Engineer: The target is a DUF7660 domain-containing protein from Paenibacillus.

Target sequence: MNPNDVSSKDELVAFLHTLRHDLTDNATSWENQTLESFLEAMAAWLNDSDDANSKTPTWSLLATSLLAGKAYE

Starting antibody Fv, numbered sequentially along each chain: VH: QVQLQESGPGLVKPSQTLSLTCTVSAYSLLIGPGWNWIRQHPGKGLEWIGYITYSGSTNYNPSLKSRVTISRDTSKNQFSLKLSSVTAADTAVYYCARYGRAHRLKSWGQGTTLTVSS VL: DIQMTQSPSSLSASVGDRVTITCRASQNIGSSVAWYQQKPGKVPKPLIYSASILDSGVPSRFSGSGSGTDFTLTISSLQPEDVATYFCHQYYSYPTTFGAGTKLELK

All structures and binding effects here come from computation, not measurement.

What happens with H:L30N+H:R104H?

Analyst: Predicted binding is reduced. In CDR-H1, H:Leu30 lies against the target's Asn2 and Pro3, whereas asparagine hydrogen-bonds to Asn4. In CDR-H3, H:Arg104 donates a hydrogen bond to the backbone of target Glu73, and the shorter histidine finds no lasting partner. H:Ser55 also loses Asn53, and H:Gly100 its bond to Tyr72. Either mutation could be responsible.

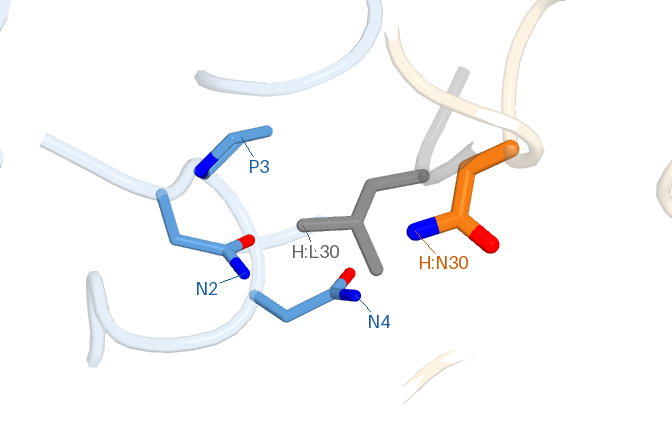
H:L30N beside Asn2, Pro3 and Asn4, with the old side chain gray, the new one orange and target residues blue. These views use one predicted model apiece and draw its polar contacts as dashes; some don't hold up in repeat predictions, and the text doesn't count them.

Engineer: How does H:R101K+H:A102G compare with the start?

Analyst: It is expected to be a stronger binder and becomes the running best. H:Lys101 keeps arginine's salt bridge to Glu40 and its contacts with Ala41, Ala44, Tyr72 and Glu73, while its backbone gains hydrogen bonds to Tyr72 and Glu73. H:Gly102 retains the backbone bond to Asp48, though H:Tyr51 loses its bond to Asp50. A slimmer cation beside a flexible glycine may let CDR-H3 settle closer.

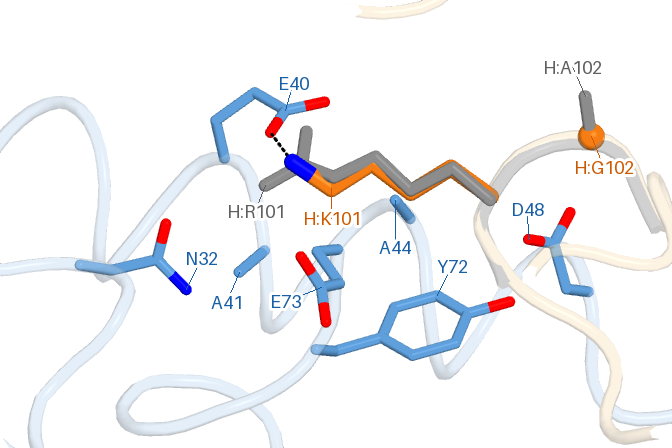
H:R101K+H:A102G with Glu40, Ala41, Ala44, Asp48, Tyr72 and Glu73.

Engineer: And H:Y27F+H:T53V+H:R104M?

Analyst: The calculation disfavors it. H:Phe27 rests on Ala71 just as tyrosine does. In CDR-H2, valine matches the shape of H:Thr53 but lacks the hydroxyl that bonds to Asp51, and methionine cannot replace the bond from H:Arg104 to Glu73. Those polar losses plausibly outweigh the new contacts of H:Ile31 with Ala71 and H:Tyr54 with Asn4.

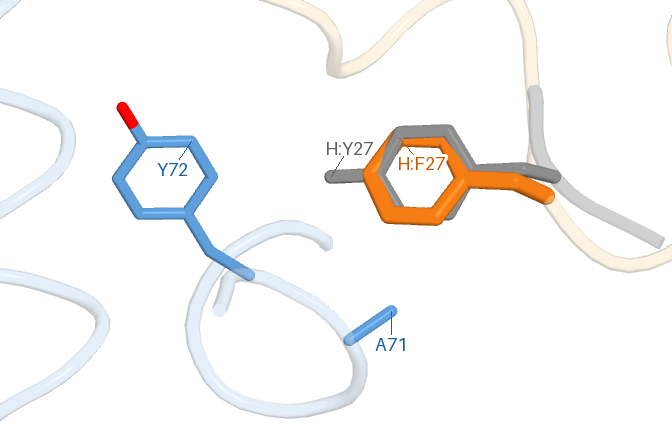
H:Y27F near Ala71 and Tyr72.

Engineer: What about H:G100Y alone?

Analyst: This mutant is expected to be a weaker binder. The backbone bond to Tyr72 survives and the new ring leans on Glu73, but H:Arg98 loses its close fit against Glu73 and H:Arg104 its hydrogen bond there. The ring seems to crowd arginines that suit this acidic chain end better.

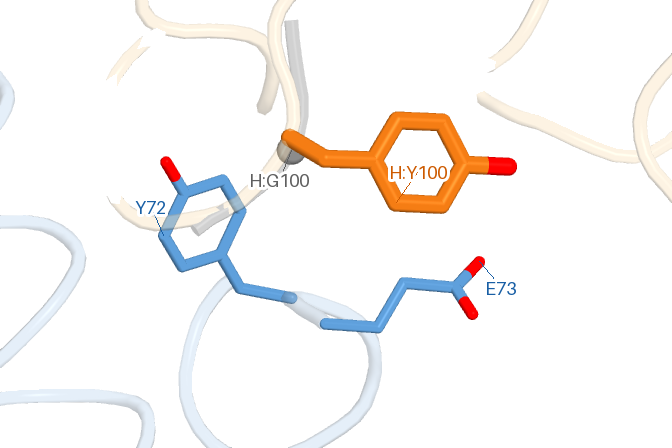
H:G100Y with Tyr72 and Glu73.

Engineer: What does H:G100L+H:K101P do?

Analyst: It reduces predicted binding. H:Leu100 loses the bond to Tyr72 and only grazes Asp48. Proline has neither a positive charge nor a backbone NH, and the whole H:Lys101 network disappears, including the Glu40 salt bridge. Both mutations also restrict the backbone, which may reshape the loop.

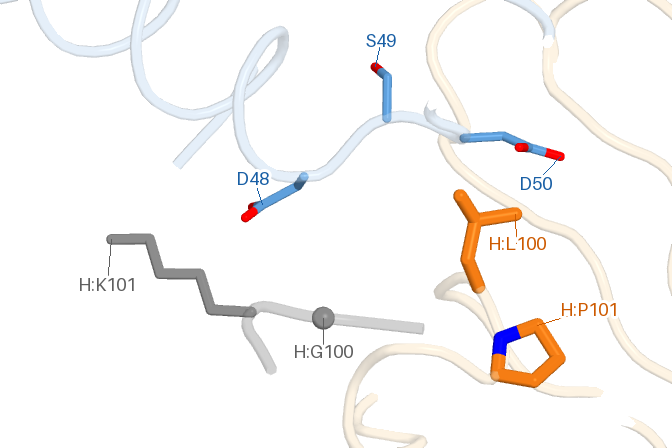
H:G100L+H:K101P near Asp48, Ser49 and Asp50, with the old binder laid onto the new pose.

Engineer: How about H:P33W+H:S55R+H:R104Y?

Analyst: Predicted binding is sharply reduced, and the antibody cannot be placed reliably. In the running best, H:Pro33 nestles against Trp45, Asp48 and Tyr72, H:Ser55 bonds to Asp51 and Asn53, and H:Arg104 holds Glu73. Much larger residues at 33 and 55 may not fit, but the new contacts are too uncertain to tell.

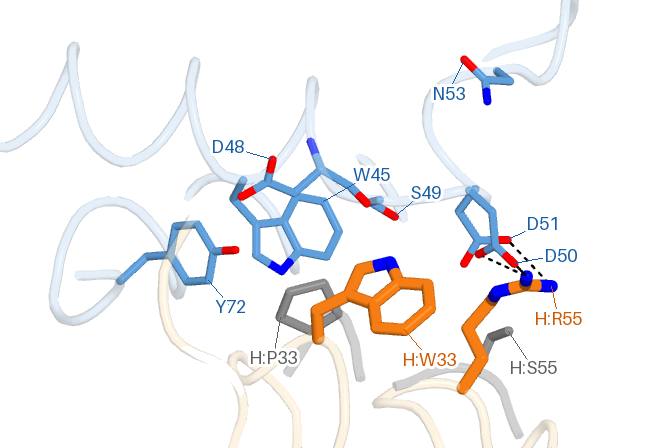
H:P33W+H:S55R with Trp45, Asp48, Asp51, Asn53 and Tyr72.

Engineer: Where does H:I31D+H:Y54F land?

Analyst: It is disfavored by the calculation. H:Ile31 covers Leu67 and Ala68 and bonds to Trp45 through its backbone. Aspartate touches Leu67 and Ala71 but gives up Ala68 and that bond. H:Phe54 preserves tyrosine's contacts with Trp45, Asp51 and Thr64, adding a backbone bond to Asn4. The likelier cost is placing a carboxylate against a nonpolar helix face.

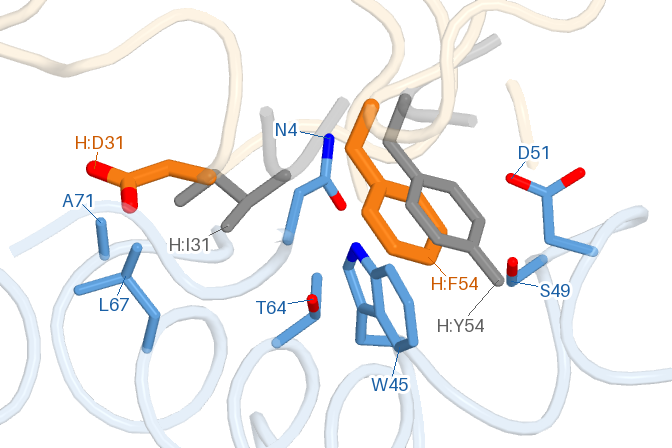
H:I31D+H:Y54F with Asn4, Trp45, Asp51, Thr64, Leu67 and Ala71.

Engineer: And H:Y51F by itself?

Analyst: Predicted binding is essentially unchanged, so the running best keeps tyrosine. H:Tyr51 only brushes Asp50 in this background, and phenylalanine makes no persistent contact. The hydroxyl's bond to Asp50 comes and goes among mutants and appears to contribute little here.

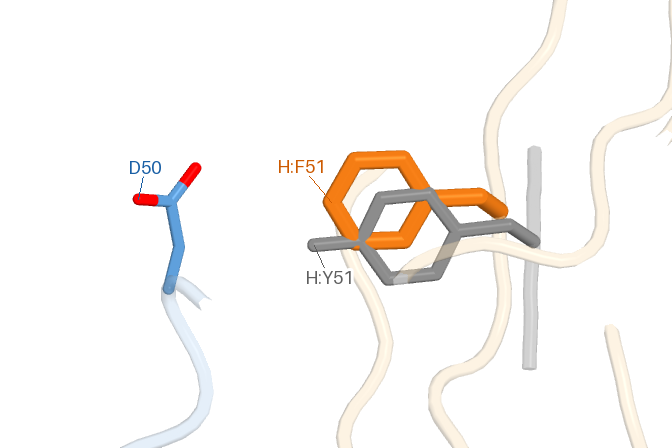
H:Y51F near Asp50.

Engineer: What comes of H:S57N+H:H103N?

Analyst: The calculation favors it, and both mutations join the running best. H:Asn57 keeps serine's hydrogen bond to Asp51 and fits more closely against it. H:Asn103, like histidine, touches Asp48 and bonds to its backbone. Nearby, H:Pro33 gains Ser49, H:Tyr54 gains Ser54 and H:Tyr51 bonds to Asp50 again. Neutral amides seem to suit this acidic stretch, though their separate contributions are unknown.

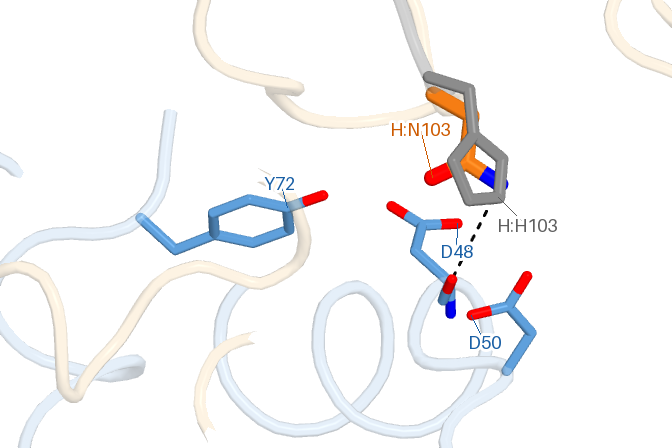
H:H103N with Asp48, Asp50 and Tyr72.

Engineer: At those same positions, what about H:N57D+H:N103Y?

Analyst: This is expected to be a much weaker binder. H:Asp57 replaces a hydrogen-bond donor with a negative charge right beside Asp51, and the contacts just gained with Ser49, Asp50 and Ser54 vanish. H:Tyr103 maintains the interactions with Asp48, so repulsion at 57 is the more probable cause.

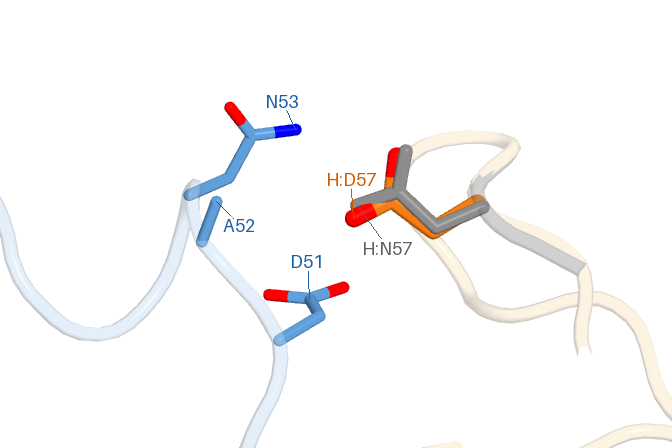
H:N57D with Asp51, Ala52 and Asn53.

Engineer: How does H:G32L+H:T53K fare?

Analyst: The calculation strongly disfavors it. H:Gly32 has only glancing contact with Trp45 and Tyr72, while leucine presses against Ala68 and Tyr72. H:Lys53 trades threonine's snug hydrogen bond for a salt bridge to Asp51. However, H:Leu30 loses Pro3, H:Ile31 loses Ala68 and H:Tyr51 loses its bond to Asp50. The added bulk may dislodge neighbors, costing more than the new contacts repay.

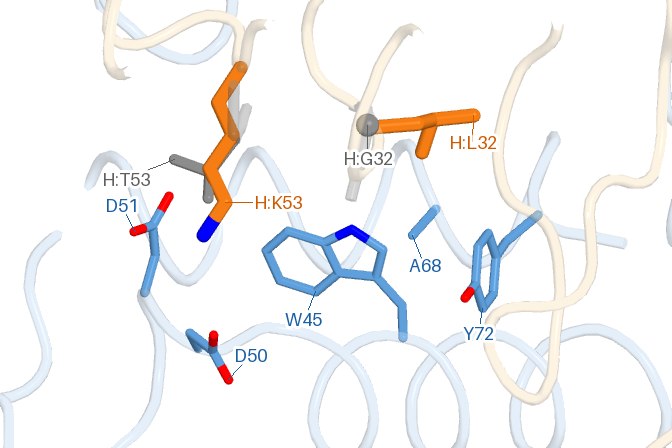
H:G32L+H:T53K with Trp45, Asp51, Ala68 and Tyr72.

Engineer: What about L:Y91A, in CDR-L3?

Analyst: Predicted binding is improved, and the running best takes the alanine. Neither residue makes sustained contact with the target, and L:Tyr94 actually loses a hydrogen bond to Asp50. The contacts do not explain this gain.

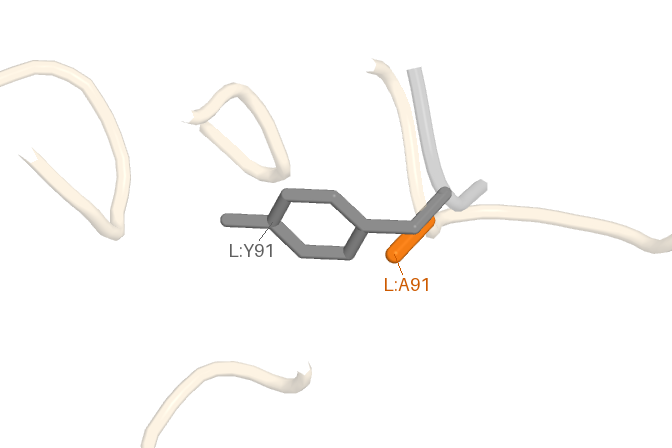
L:Y91A, with no target residue close enough to draw.

Engineer: And H:T53S+H:Y99D+L:S32R?

Analyst: The mutant is favored by the calculation, so all three carry forward. H:Ser53 preserves threonine's hydroxyl bond and fit against Asp51. Position H:99 only skims Tyr72 as either tyrosine or aspartate. In CDR-L1, L:Ser32 has no stable target partner, but arginine reaches Asp48 and forms a salt bridge. That is the most obvious gain, although no mutant isolates it.

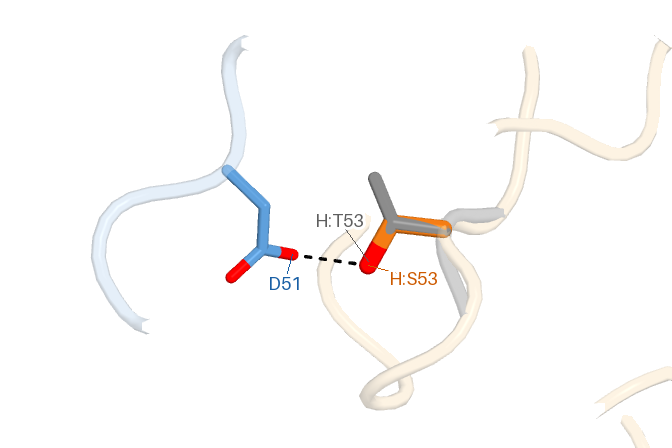
H:T53S beside Asp51.

Engineer: What is the result for H:I31V+H:R98G?

Analyst: Predicted binding is reduced. H:Val31 keeps isoleucine's bond to Trp45 and its contacts with Leu67 and Ala68. Glycine at 98 removes both the salt bridge and the side-chain contact with Glu73, which probably matters more than the methylene group lost at 31.

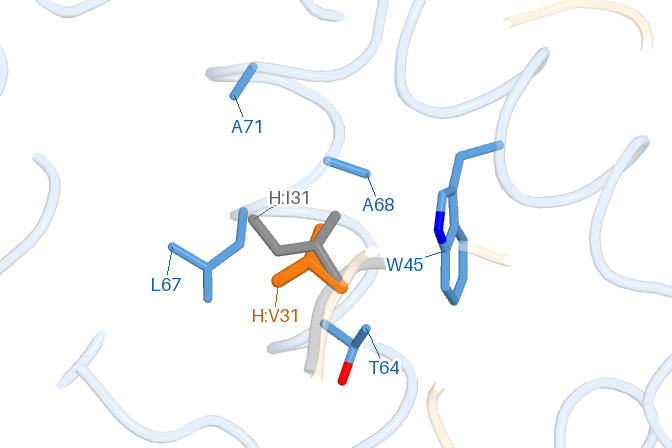
H:I31V with Trp45, Thr64, Leu67, Ala68 and Ala71.

Engineer: And H:D99G+H:G102R?

Analyst: It is expected to be a weaker binder. H:Gly99 stays marginal to Tyr72. H:Arg102 keeps the backbone bond to Asp48 but forms no salt bridge, and H:Ser53 fits less closely against Asp51. Altered loop flexibility could be involved, but the contacts give no clear explanation.

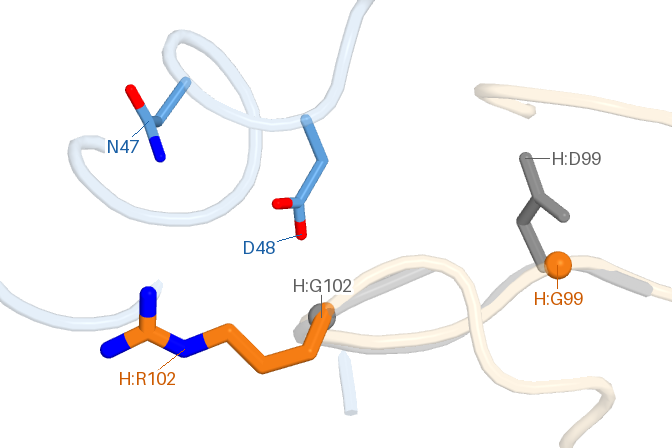
H:D99G+H:G102R near Asn47 and Asp48.

Engineer: Which design is best overall, and what does this target want?

Analyst: The best carries H:T53S+H:S57N+H:Y99D+H:R101K+H:A102G+H:H103N+L:S32R+L:Y91A. It is expected to be a much stronger binder than the start, with a confidently modelled interface.

Its sequence is: VH: QVQLQESGPGLVKPSQTLSLTCTVSAYSLLIGPGWNWIRQHPGKGLEWIGYISYSGNTNYNPSLKSRVTISRDTSKNQFSLKLSSVTAADTAVYYCARDGKGNRLKSWGQGTTLTVSS VL: DIQMTQSPSSLSASVGDRVTITCRASQNIGSRVAWYQQKPGKVPKPLIYSASILDSGVPSRFSGSGSGTDFTLTISSLQPEDVATYFCHQAYSYPTTFGAGTKLELK

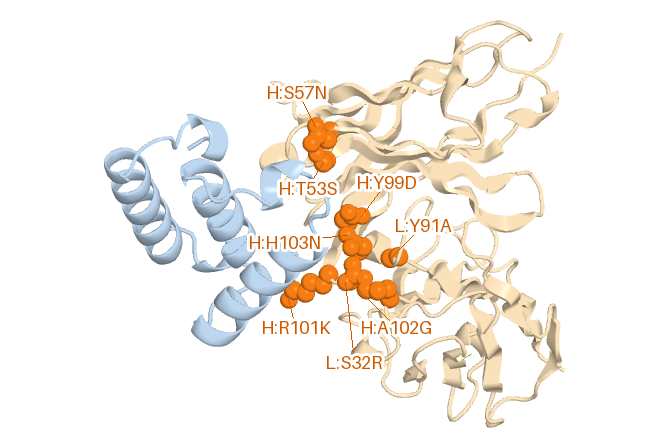
The whole final complex, with the target pale blue, the binder pale orange and side chains that differ from the start as orange spheres.

The predictions favor positive charges that reach specific acidic partners: H:Lys101 for Glu40, H:Arg98 and H:Arg104 for Glu73, and L:Arg32 for Asp48. Glycines at H:100 and H:102 let CDR-H3 bond through its backbone to Tyr72 and Asp48, with H:Asn103 also holding Asp48. Around Asp51 they favor small, neutral donors, namely H:Ser53, H:Ser55 and H:Asn57. The helical surface of Trp45, Thr64, Leu67 and Ala68 suits nonpolar or aromatic cover from H:Ile31, H:Pro33 and H:Tyr54. Away from the interface, alanine is preferred to tyrosine at L:91.

The calculation disfavors tyrosine at H:100. Other warnings are less certain because they come from combined mutations: avoid acids at H:31 or H:57, proline at H:101, losing the arginines that hold Glu73, and large side chains at H:32, H:33, H:53, H:55 or H:102, even positive ones facing this acidic surface.